Mutations in a minibinder modelled against Gp37

The target is the Gp37 protein from Ktedonobacterales.

Target sequence: MTEYPVDSPFLPGDALVGPIIRQIAAIIRQQVAGVSIVYETPPDAPPEHNGVLLALSGFRIISDTNGKLLVSVRVGVRHMIRRASFDENIAEAYAYIMPYLQAFSAWRNQTLNGLARQVTPTHGGVTQLVASGQTFVCLIVNLDVLTEFNIPTS

Starting binder sequence: MVRLPDGEPYEIEVDDQEVTVYYMNGILFFFVENDDGLFWYSVPAEDYGDVDNLTEEDLEEIAREVMQ

All structures and binding outcomes described here come from computational prediction, not from measurement.

Mutant 1. The binder carrying Glu33 to Met and Ser42 to Phe is predicted to grip the target far less tightly than the parent sequence, meaning the best design so far. In the parent, Glu33 on the binder's third strand hydrogen-bonds to target Tyr94, and Ser42 on the fourth strand hydrogen-bonds to the backbone of target Pro121 and Thr122. The mutant cannot be placed reliably on the target. Both side chains lose their polar groups, and phenylalanine may crowd the paired strands, but the effects are not separated. The parent is kept.

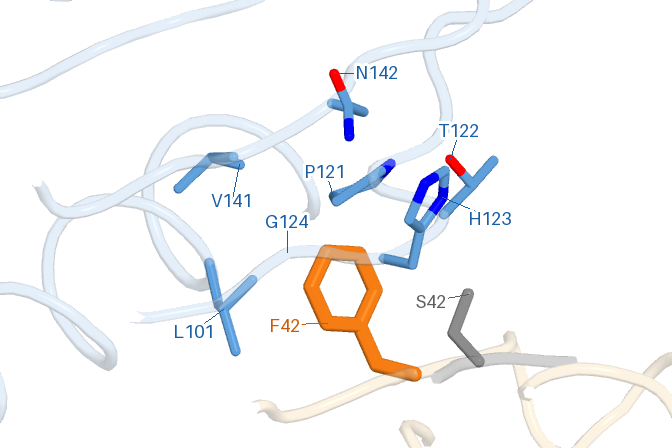
Ser42 to Phe near target Pro121, Thr122 and His123, with the old side chain in gray, the new one in orange and target residues in blue. Here and below, any dashes link polar atoms that lie close in one sampled model; a bond that most other predictions lack is treated as absent in the text.

Mutant 2. In the Trp40 to Phe variant, the predicted interaction is essentially preserved. Trp40, on the fourth strand, lies against target Leu101, Val141 and the stretch from Pro121 to Gly124. Phenylalanine gives up Pro121 and Thr122, adds Gly125 and retains the backbone hydrogen bond with Gly124. A smaller aromatic ring seems sufficient, but the mutation is not adopted.

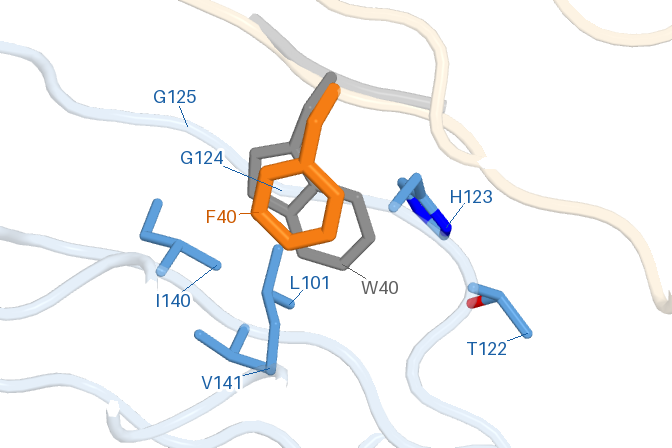
Trp40 to Phe beside target Leu101, His123, Gly124 and Val141.

Mutant 3. After Glu33 to Lys, the modelled interface is less stable. The acid that hydrogen-bonds to target Tyr94 becomes a base, and no dependable binding geometry emerges. A positive charge may suit this site poorly, although there are no contacts to confirm it. Glu33 stays.

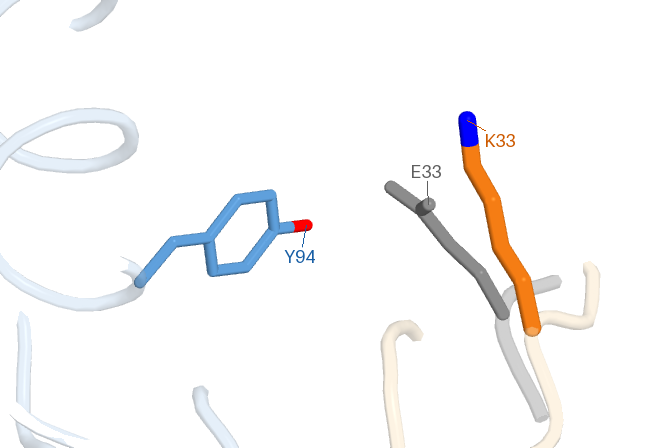
Glu33 to Lys next to target Tyr94.

Mutant 4. The complex bearing Met24 to Leu is predicted to be tighter than that of the parent sequence. Met24, on the binder's second strand, meets the target helix at Met98, Leu101 and Gln102, whereas leucine contacts only Met98 in this model. The contacts therefore do not explain the gain, though a less flexible hydrophobic side chain may cost less to hold in place. This mutant becomes the parent.

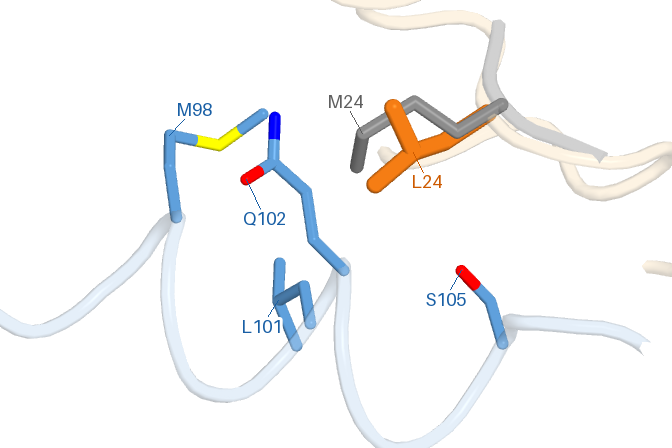
Met24 to Leu facing target Met98, Leu101 and Gln102.

Mutant 5. With Leu24 to Arg and Phe29 to Met, the binder's predicted grip is much weaker. Leu24 rests on target Met98, and Phe29, on the third strand, on target Leu101 and Pro121. The mutant's position on the target is uncertain. Either a charge on this nonpolar patch or the loss of a rigid ring could be responsible, and neither mutation is retained.

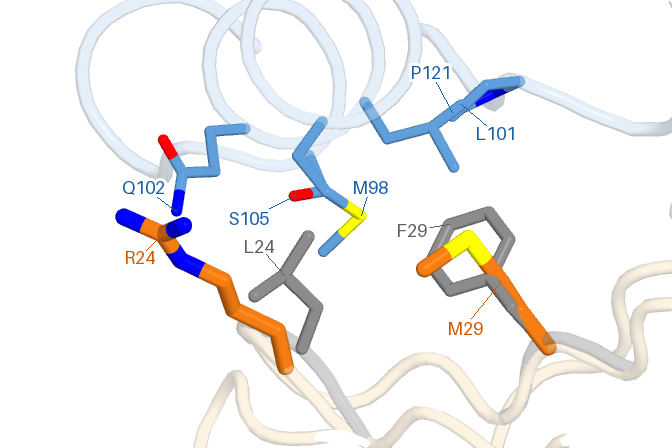
Leu24 to Arg and Phe29 to Met, overlaid on the parent's pose near target Met98, Leu101 and Pro121.

Mutant 6. In the Asp36 to Glu variant, computed binding is about the same. Asp36 sits in a binder loop and only grazes target Thr127, while glutamate makes no lasting contact. The charge is conserved and the site is peripheral, which probably accounts for the result. The parent is unchanged.

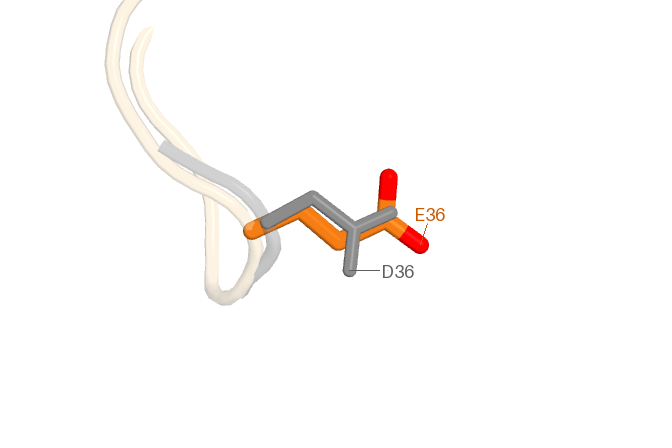
Asp36 to Glu, with no target residue close enough to draw.

Mutant 7. The interface after Leu38 to Phe is predicted to be less stable. Leu38, on the fourth strand, nestles against target Tyr94 and Val126 and shares a backbone hydrogen bond with Val126. With phenylalanine, the complex is not modelled with confidence. The larger ring may not fit where the strands pair, so leucine is kept.

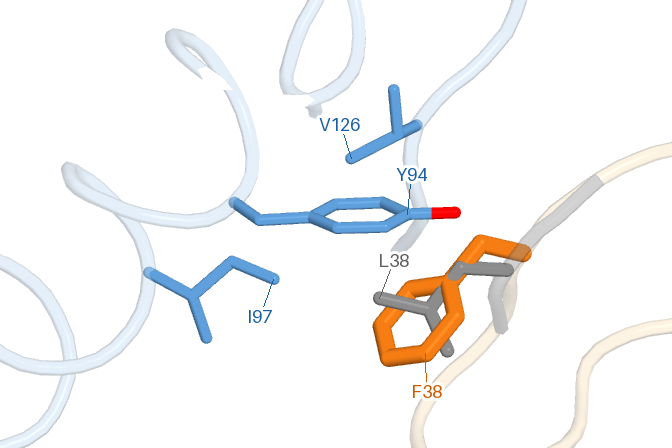
Leu38 to Phe near target Tyr94, Ile97 and Val126.

Mutant 8. The complex formed with Pro44 to Arg and Glu46 to Ala is predicted to be far tighter. Neither original residue holds a steady contact with the target. Arg44, on the fourth strand, hydrogen-bonds to target Gln110, Thr120 and the Val119 backbone, and lies along Gln118. Binder Ile27 also gains contact with target Pro121, while Ala46, in a loop, remains off the interface. Arginine's reach and hydrogen-bond donors suit this polar patch and offer the likeliest explanation, but removing the proline or the acid may also contribute. Both mutations enter the parent sequence.

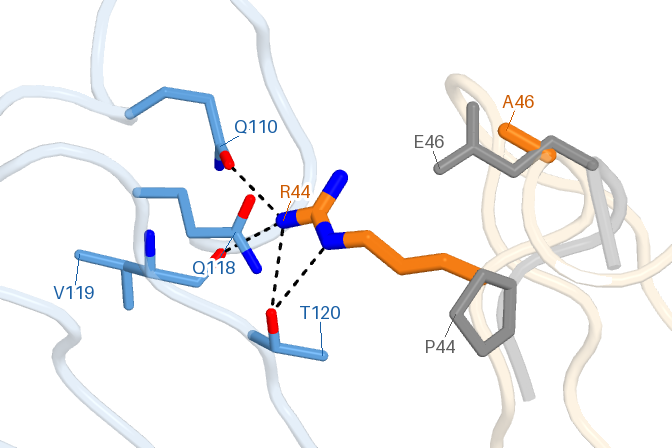
Pro44 to Arg and Glu46 to Ala, with target Gln110, Gln118, Val119 and Thr120.

Mutant 9. The form carrying Tyr22 to His and Arg44 to Met is expected to hold the target far less tightly. Tyr22, on the second strand, presses against target Met98, which the smaller, more polar histidine only brushes. Met44 lacks arginine's hydrogen bonds and skims target Gln118 and Thr120, and binder Ile27 loses target Pro121. Since both sites deteriorate, the loss cannot be assigned to one. The parent stands.

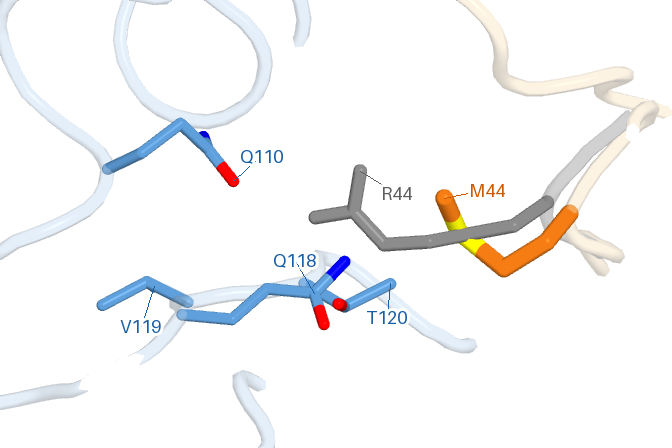
Arg44 to Met near target Gln110, Gln118, Val119 and Thr120.

Mutant 10. When Trp40 to Phe is made in the parent containing Leu24 and Arg44, the modelled interaction is maintained. The ring again trades target Pro121 and Thr122 for Gly125, and binder Ile27 also loses Pro121. The retained contacts with target Leu101, His123, Gly124 and Val141 appear to suffice. Trp40 remains.

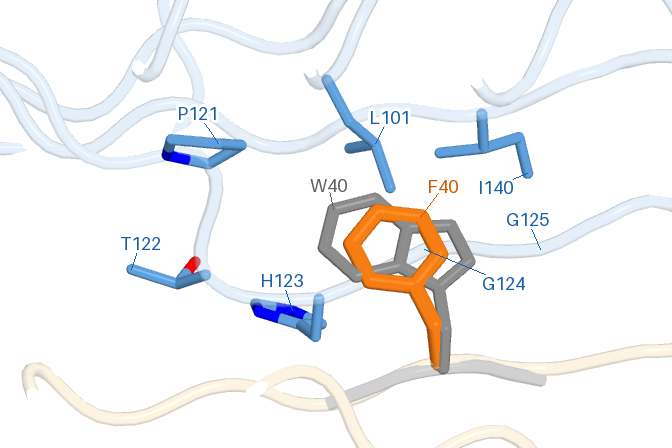
Trp40 to Phe beside target Leu101 and the stretch from Pro121 to Gly125.

Mutant 11. After Ser42 to Ala and Arg44 to Pro, the predicted interface is far less stable. Ala42 still pairs with target Thr122 through its backbone, but has no hydroxyl to offer the Pro121 and Thr122 backbone. Pro44 touches only target Thr120, without arginine's hydrogen bonds. Elsewhere, binder Phe39 and Trp40 reach target Gly125, and Trp40 exchanges packing against Pro121 for a hydrogen bond to its backbone. Binder Ile27 loses Pro121, and Glu33 no longer packs against target Tyr94. The new contacts apparently cannot offset the losses, and both mutations are dropped.

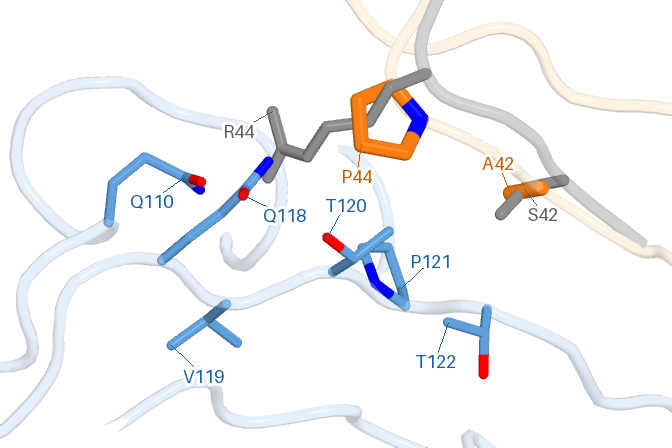
Ser42 to Ala and Arg44 to Pro along target Gln118 to Thr122.

Mutant 12. The complex bearing Phe29 to Leu and Trp40 to Arg is computed to be much looser. Both parent rings cover target Leu101 and Pro121, and without them no reliable placement is found. Leucine offers less surface, and arginine brings a charge to a largely nonpolar site, so either could be the cause. Neither is carried forward.

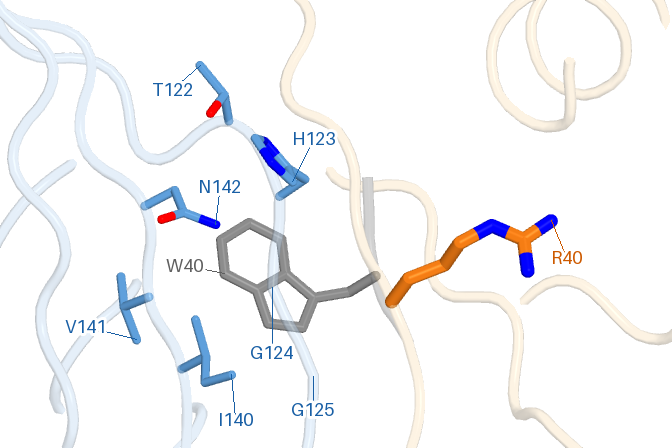
Trp40 to Arg, overlaid on the parent's pose near target Thr122, His123, Gly124 and Val141.

Mutant 13. The Glu11 to Gln form is predicted to grip the target about as tightly as the parent. Position 11 lies on the binder's first strand, and neither residue engages the target consistently, so removing this charge presumably matters little. Glu11 is retained.

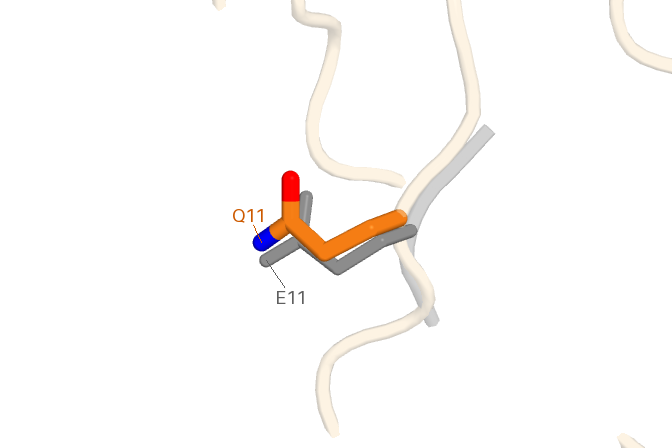
Glu11 to Gln, with no target residue near enough to show.

Mutant 14. In the Leu24 to Ile variant, predicted binding is essentially unchanged. Leucine contacts target Met98 and Leu101 in the current parent, and isoleucine contacts Met98 and Gln102. Binder Asn25 loses its hydrogen bond to target Ser105, and Glu33 its packing against target Tyr94, at no evident cost. Either branched hydrophobic residue seems to serve, and Leu24 stays.

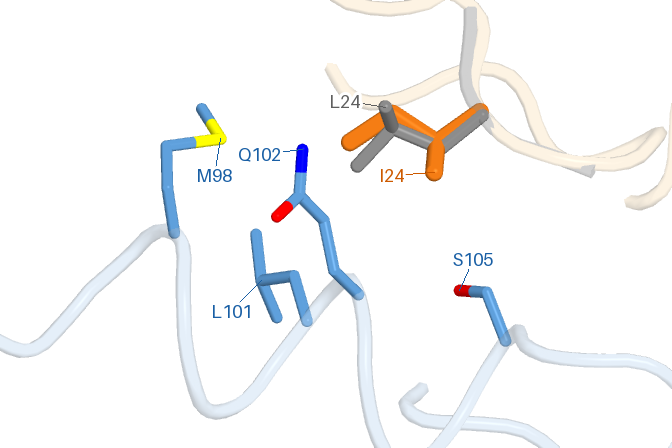
Leu24 to Ile facing target Met98, Leu101, Gln102 and Ser105.

Mutant 15. With Tyr22 to Ile and Asp47 to Gln, the modelled interface is more stable. Isoleucine sits against target Met98 as tyrosine does, and loop position 47 has no persistent target contact before or after. The contacts do not account for the improvement. An aliphatic side chain may match methionine better, or the acidic binder may benefit from losing a negative charge. Both mutations pass into the parent sequence.

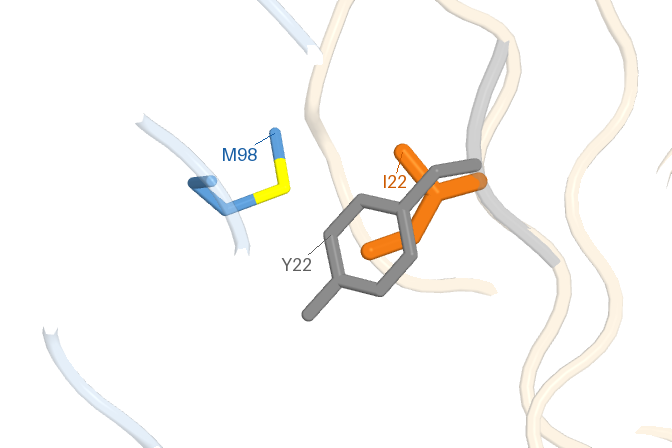
Tyr22 to Ile against target Met98.

Mutant 16. The complex with Glu33 to Met and Trp40 to Phe is predicted to differ little from the parent's. Met33 replaces the hydrogen bond to target Tyr94 with nonpolar packing, while Phe40 keeps target Leu101, His123, Gly124 and Val141 but not Pro121 or Thr122. The bond to Tyr94 thus appears replaceable. This points to Phe42 as the greater problem in mutant 1, although the parents differ. Neither mutation is adopted.

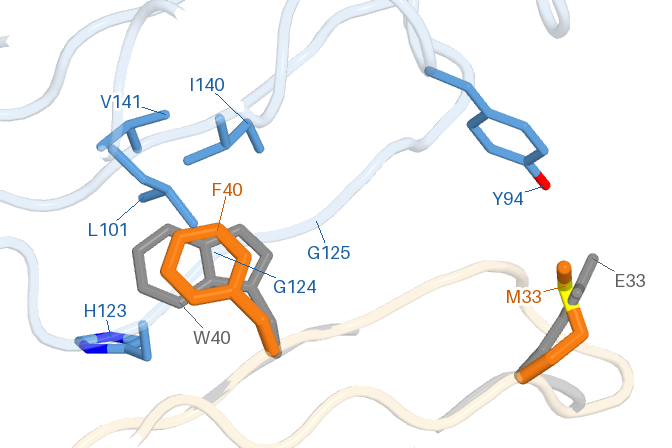
Glu33 to Met and Trp40 to Phe, with target Tyr94, Leu101, His123 and Val141.

Mutant 17. With Trp40 to Phe alone, the current parent's expected grip is about the same. Phenylalanine makes the same contacts as in mutant 16, including the backbone hydrogen bond with target Gly124. Tryptophan's extra reach to target Pro121 and Thr122 seems dispensable, but the swap brings no gain and Trp40 is kept.

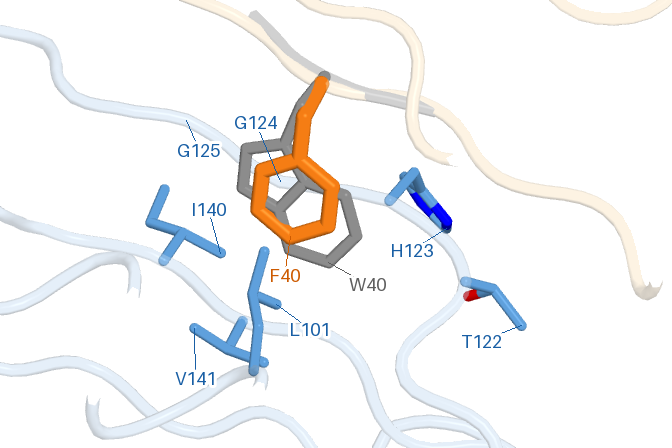
Trp40 to Phe near target Leu101, His123, Gly124 and Val141.

The best design overall is mutant 15, which carries Tyr22 to Ile, Met24 to Leu, Pro44 to Arg, Glu46 to Ala and Asp47 to Gln. Its interface is modelled with confidence, and it is predicted to bind far better than the starting design.

Final binder sequence: MVRLPDGEPYEIEVDDQEVTVIYLNGILFFFVENDDGLFWYSVRAAQYGDVDNLTEEDLEEIAREVMQ

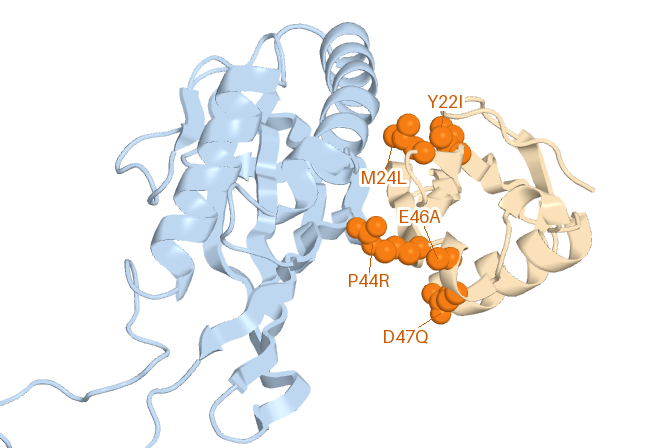
The final complex, with the target in pale blue, the binder in pale orange and side chains that differ from the start as orange spheres.

The predictions favor a binder whose sheet pairs with a target strand while covering the adjacent helix. Binder positions 38, 40 and 42 make backbone hydrogen bonds with target Val126, Gly124 and Thr122, and the preferred side chains are leucine at 38, tryptophan or phenylalanine at 40, and a small hydroxyl-bearing serine at 42. Branched hydrophobic residues at 22 and 24, with Ile27, Phe29 and Phe31, cover target Ile97, Met98, Leu101 and Pro121. At the edges, Asn25 meets target Ser105, and glutamate or methionine at 33 meets Tyr94. Arginine at 44, bonding to the polar patch of target Gln110 and Gln118 to Thr120, accompanies the largest predicted gain.

The predictions disfavor lysine at 33 and phenylalanine at 38. On the less direct evidence of paired mutations, they also argue against arginine at 24 or 40, histidine at 22, and replacing Phe29, Ser42 or Arg44.